The target is a bacterial EthD domain-containing protein. Its binding site combines helices, a loop and a strand, and the binder is a 79-residue helical miniprotein.

Target sequence: MTDHQGLLLFMADIDAKREDEFNRWYEEEHVPERLAIPGFLRACRYKAVVGAPRYLALYEVVSPDVFSSAEYLRYLKGPGETAGTKSILTSTTNVTRNIYMKISERRA

Starting binder: SNKIYTLKEKLKIAKEIKKAADKPQSIETLKENLKILANFVHQVANAPQTDETYKLGKFLYSVHEKVEKILKKKEKEAQ

Computed backbone of the complex, before any changes:
């Protein structure tokens, strides 16, 4: 198994009045929390220049199996799901959350 | 398969998995049930976040935790 075989894509809009709070939560709590889980390698966040929804997050992991691990599920819906995460995610709309296996890679 | 289940169907299946785990099960069955439960947790995480989906998510995780502990114990005994 080679590294970076899995990807989680999360796209969402956020209520405009909570946008600053959403970005602070992401940077200060959520991304560090996810990156501490075994098998998480990198996180990148993007804001839409064209198209919707407004926000995209990508998490690169060693394999898609990471997302079925006890450690990950503990933070997704177990005791590790904070009240702040529950609150923020309740205010998101147009959510897409997909898990992918890498099928090819090329470098420039 | 990434088949989508209703909230009621997820609850029913998870309750059946929880009850079945009170009896001896093969490592293969335990692993398959963990995959089913993990998929349900993801489906609930992808659903609109309401009190109902939040509570179901917590329950699904609790069943997954129970089955995983049983699997780990059984795998240790097989060493």

All structures and changes in binding here are computed rather than measured. The binder's second helix lies against the target's Phe67, Leu76 and Arg97, while its third follows Leu73, Arg74 and the loop from Lys77 to Glu81.

## Positions 58 and 61

The binder's Lys58 forms a salt bridge with the target's Glu81, and its Tyr61 covers the target's Leu73, Arg74 and Lys77 to Pro79. Will K58Y/Y61R let the binder engage more strongly? No, predicted binding weakens, so the starting design stays. Tyr58 hydrogen-bonds to Glu81 instead, and Arg61 misses Arg74 and Pro79. Losing the ring's broad coverage may matter, though either mutation could be responsible.

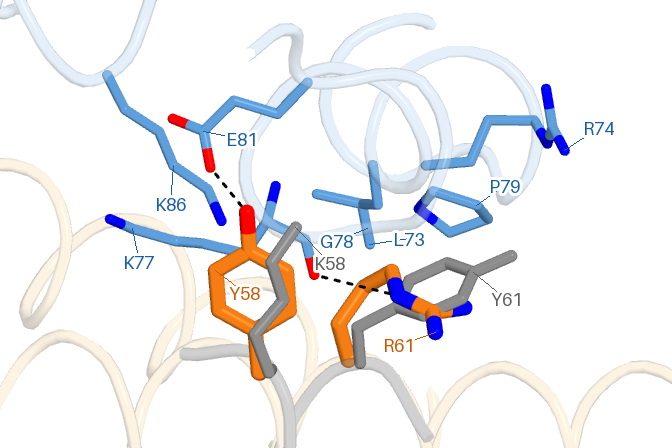
K58Y/Y61R near the target's Leu73, Lys77 and Glu81, with old side chains gray, new ones orange and target residues blue. Here and below, any dashes link polar atoms that lie close in one sampled model; the text counts only contacts that most of the models share.

## Positions 41 and 61

The binder's Val41 touches the target's Leu73, Leu76 and Lys77, near the patch under Tyr61. Suppose we introduce V41L/Y61A: what happens? Predicted binding drops sharply, and both are discarded. Leu41 loses Leu76, and Ala61 only grazes the loop, probably leaving the patch uncovered.

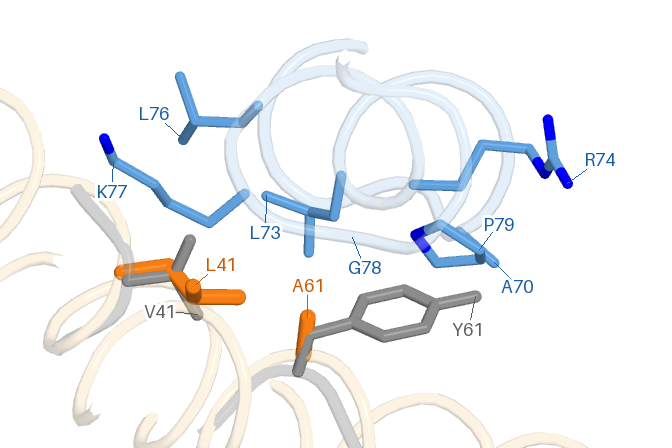
V41L/Y61A beside the target's Leu73, Leu76 and Lys77.

## Positions 42 and 58

The binder's His42 rests against the target's Phe67, Tyr72 and Ile99 and hydrogen-bonds to Arg97, while Lys58 pairs with the target's Glu81. Does H42N/K58H weaken or strengthen binding? It strengthens it in the model, and this becomes the best design so far. Asn42 keeps hydrogen bonds to the Phe67 backbone and Arg97, adding another to Arg97 through its own backbone. His58 hydrogen-bonds to Glu81. Compact polar groups may suit both spots, but their contributions cannot be separated.

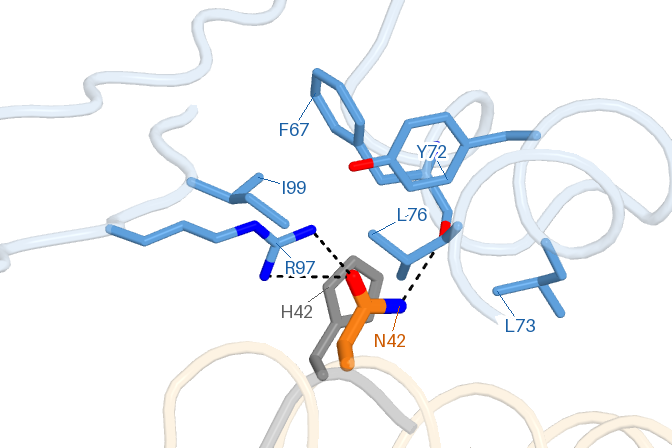
H42N among the target's Phe67, Tyr72 and Arg97.

## Positions 42 and 54

The binder's Asn42 links the target's Phe67 and Arg97, and its Tyr54 leans on the target's Lys86. Which binds more tightly, N42D/Y54L or the best design so far? The existing design is predicted to, and stays. Leu54 still meets Lys86, and Asp42 gains a salt bridge with Arg97. However, the bond to Phe67 disappears, as do those from the binder's Asn46 to Arg97. Aspartate lacks asparagine's hydrogen-bond donor, which may unsettle this network.

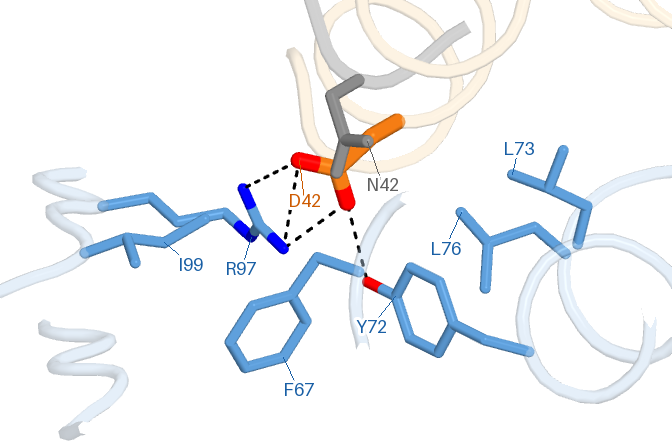
N42D near the target's Phe67, Tyr72 and Arg97.

## Positions 61 and 64

The binder's Tyr61 spans the target's Leu73 to Pro79 patch, and its His64 touches the target's Ala70 and Leu73. What happens with Y61F/H64F? Predicted binding improves, and both are carried forward. The phenylalanines meet the same residues as before, so less polar rings plausibly suit this largely nonpolar surface. The binder's Asp51 also gains a salt bridge with the target's Lys86.

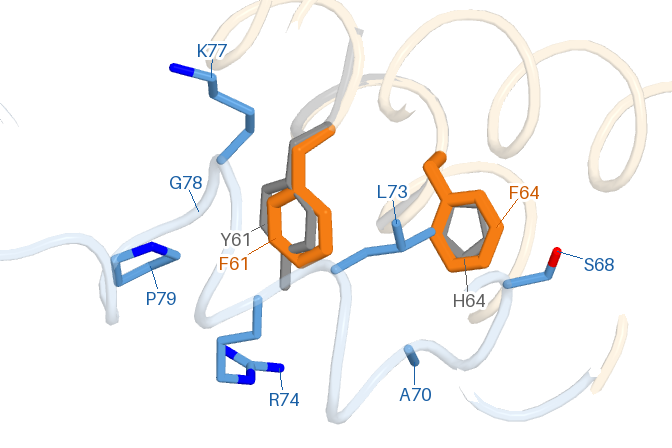
Y61F/H64F over the target's Ala70, Leu73 and Pro79.

## Position 75

The binder's Glu75, on the third helix, makes no lasting target contact. How does E75I rank against the best design so far? They look equivalent in the prediction, and Glu75 stays. Isoleucine is also clear of the target, which likely explains the indifference.

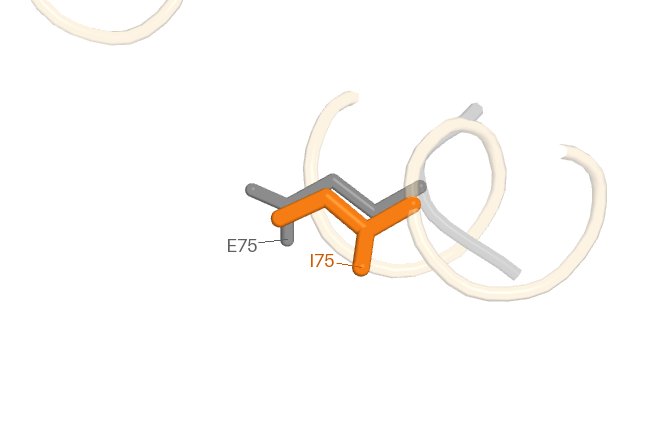
E75I, with no target residue close enough to draw.

## Positions 54 and 65

The binder's Tyr54 lies against the target's Glu81 and Lys86, and its Glu65 forms a salt bridge with the target's Arg74. Will Y54R/E65K strengthen engagement? No, predicted binding is much weaker, and neither is kept. Arg54 pairs with Glu81 but sits near the positive Lys77 and Lys86, while Lys65 gives up the bridge. Added positive charge probably suits this basic surface poorly.

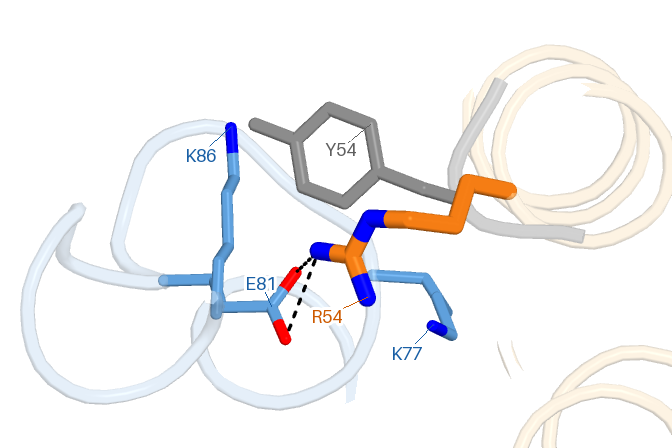
Y54R among the target's Lys77, Glu81 and Lys86.

## Positions 41 and 61 again

The binder's Val41 touches the target's Leu73 and Lys77, and Phe61 covers the adjoining patch. If we introduce V41I/F61I, what happens? Computed binding falls steeply, so both are dropped. Ile41 keeps valine's contacts, but Ile61 loses Arg74, Lys77 and Pro79. A branched hydrophobic side chain seems a poor substitute for a flat ring.

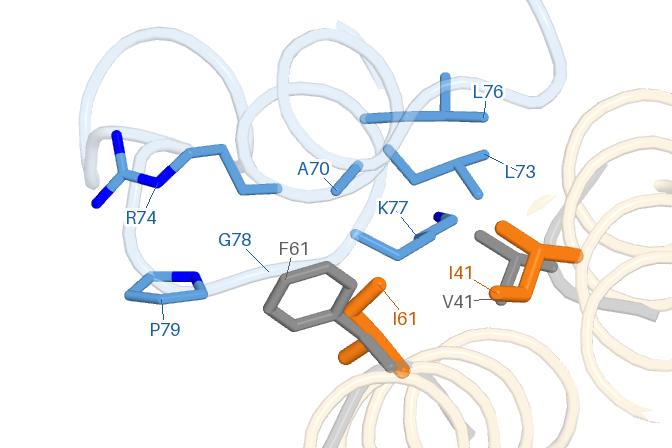
V41I/F61I near the target's Leu73, Arg74 and Lys77.

## Position 41 alone

The binder's Val41 still sits against the target's Leu73 and Lys77. Does V41S weaken or strengthen binding? The prediction is stronger binding, making this the best design so far. Serine hardly contacts the target, yet the binder's backbone at Val44, Ala45 and Ala47 now hydrogen-bonds to Lys77. The smaller residue may let that lysine settle against the end of the second helix, outweighing the lost bridge from the binder's Asp51 to the target's Lys86.

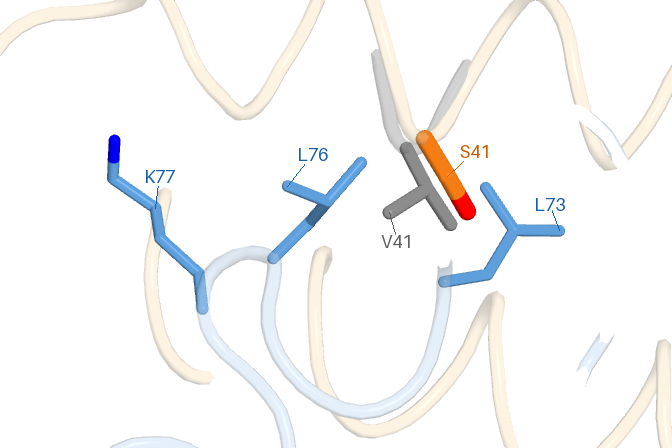
V41S beside the target's Leu73, Leu76 and Lys77.

## Positions 48 and 61

The binder's Pro48, in a loop, brushes the target's Lys77, while Phe61 now covers the target's Ala70, Leu73, Arg74 and Pro79. Which binds more tightly, P48Q/F61W or the best design so far? The existing design stays, by a wide predicted margin. Trp61 adds contact with the target's Gly78, but Gln48 makes no lasting contact, and the bonds from positions 44, 45 and 47 to Lys77 vanish. A bulkier ring or a looser loop could be the cause.

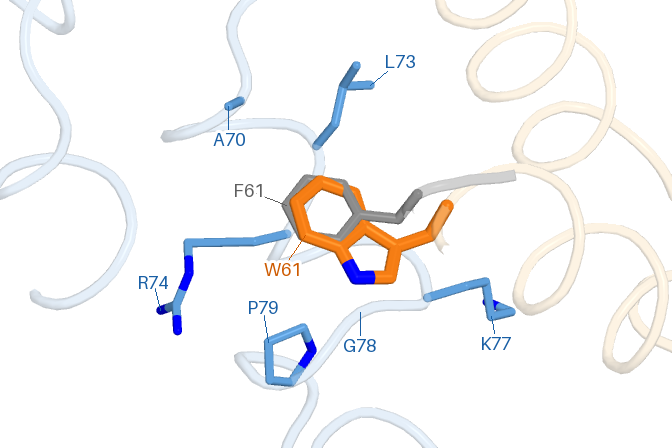
F61W over the target's Leu73, Arg74 and Pro79.

## Position 45

The binder's Ala45 nestles against the target's Leu76, and its backbone bonds to the target's Lys77. What happens with A45L? Predicted binding gets much weaker, so alanine stays. Leucine reaches the target's Arg97 too, but the backbone bonds around the helix end to Lys77 are lost. Its bulk probably prevents that close approach.

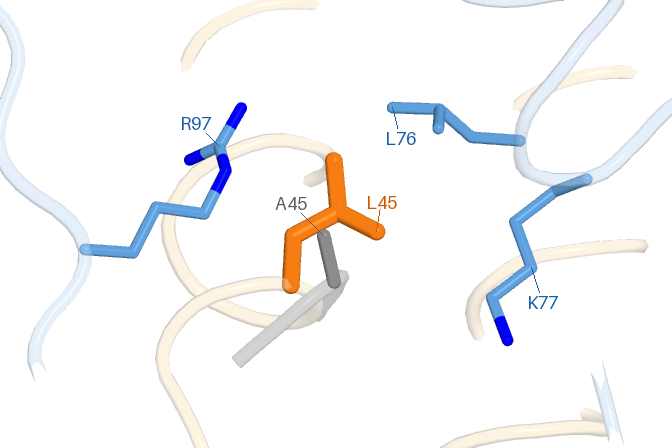
A45L among the target's Leu76, Lys77 and Arg97.

## Positions 53 and 58

The binder's Thr53 touches the target's Lys77, and its His58 rests on the target's Gly78 and Pro79. How does T53N/H58Q rank? It is predicted to bind about equally, and is not adopted. Both residues preserve those contacts, and Gln58 adds a hydrogen bond to the Gly78 backbone. These positions appear to tolerate similar polar groups.

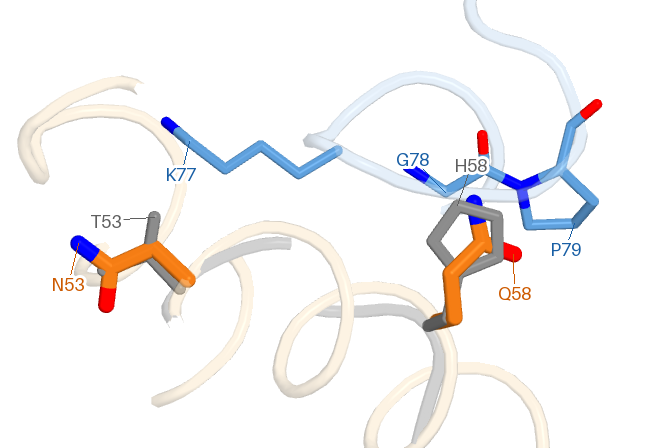
T53N/H58Q along the target's Lys77, Gly78 and Pro79.

## Positions 38 and 46

The binder's Ala38 meets the target's Ser68, and its Asn46 hydrogen-bonds to the backbone of the target's Arg97. Will A38G/N46F give a stronger hold? No, the modelled hold is far weaker, and both are discarded. Phe46 lies against the target's Thr96 and Arg97 but cannot supply that bond. Gly38 makes only glancing contact and may also destabilize its helix.

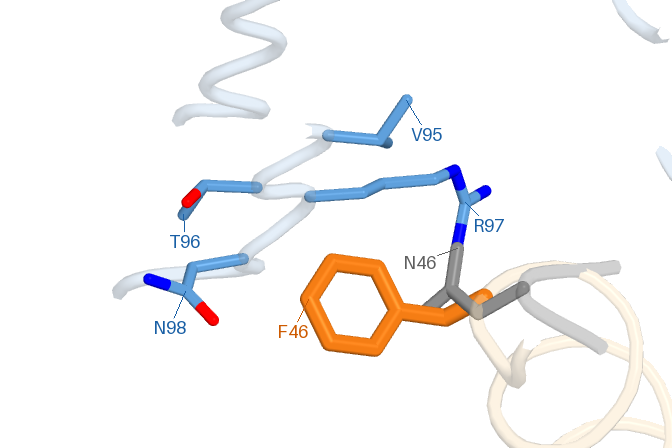
N46F beside the target's Thr96 and Arg97.

## Positions 41 and 49

The binder's Ser41 skims the target's Leu73 and Leu76, while its Gln49 bonds to the target's Lys86 backbone and touches Leu89. Suppose we introduce S41K/Q49W: what happens? Predicted binding decreases, so neither stays. Trp49 spreads across the target's Phe10, Leu89, Val95 and their neighbors but loses the hydrogen bond. Lys41 scarcely touches Leu73 and may bring unwelcome charge near the target's Lys77.

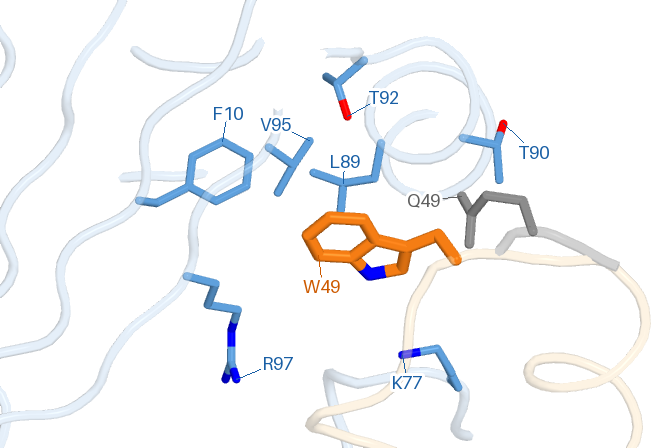
Q49W near the target's Phe10, Leu89 and Val95.

## Positions 38 and 49

The binder's Ala38 touches the target's Ser68, and Gln49 bonds to the target's Lys86 backbone. Does A38V/Q49M weaken or strengthen binding? It weakens it in the model, and both are dropped. Val38 still meets Ser68, and Met49 touches more of the target without the hydrogen bond. The binder's Asn42 also loses its bond to the target's Phe67. Extra nonpolar contact apparently fails to compensate.

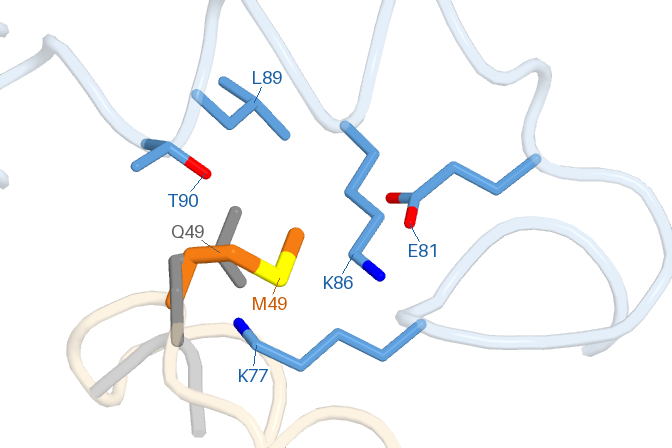
Q49M among the target's Lys86, Leu89 and Thr90.

## Position 61 alone

The binder's Phe61 covers the target's Ala70, Leu73, Arg74 and Pro79. Which binds more tightly, F61H or the best design so far? The phenylalanine design is predicted to, and stays. Histidine retains Arg74 and Pro79 but loses Ala70 and Leu73, suggesting its ring is too small and polar.

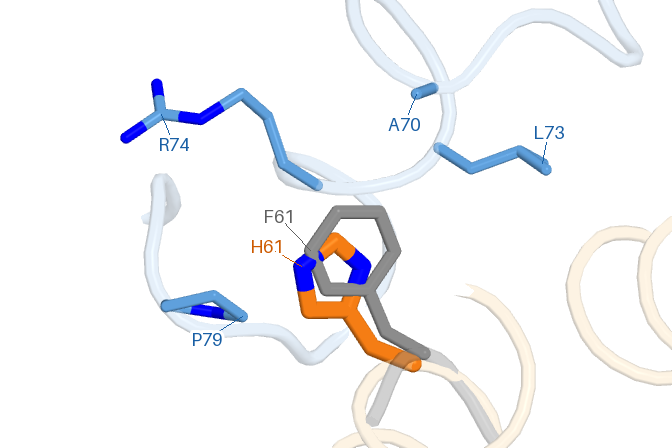
F61H near the target's Ala70, Leu73, Arg74 and Pro79.

## What this target wants

The best design overall carries V41S/H42N/K58H/Y61F/H64F and is predicted to bind far better than the start.

Final binder: SNKIYTLKEKLKIAKEIKKAADKPQSIETLKENLKILANFSNQVANAPQTDETYKLGHFLFSVFEKVEKILKKKEKEAQ

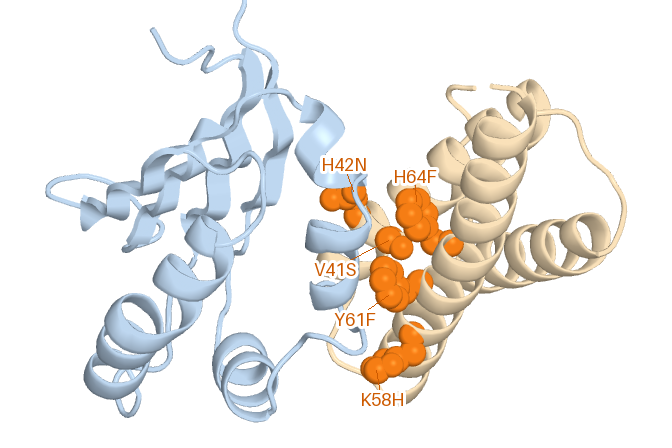
The final complex, with the target pale blue, the binder pale orange and changed side chains as orange spheres.

The predictions favor phenylalanines at binder positions 61 and 64, covering the target's surface around Ala70, Leu73 and Pro79. They favor small residues at binder positions 41 and 45, apparently so the backbone can meet the target's Lys77. Neutral amides at binder positions 42, 46 and 49 supply hydrogen bonds to the target's Phe67, Arg97 and Lys86. Tyrosine suits binder position 54, and histidine or glutamine suits 58, although much of this evidence comes from paired mutations.

The predictions disfavor added positive charge near the target's lysines and arginines, bulk at binder position 45, smaller or non-aromatic residues at 61, and trading hydrogen bonds for more nonpolar contact.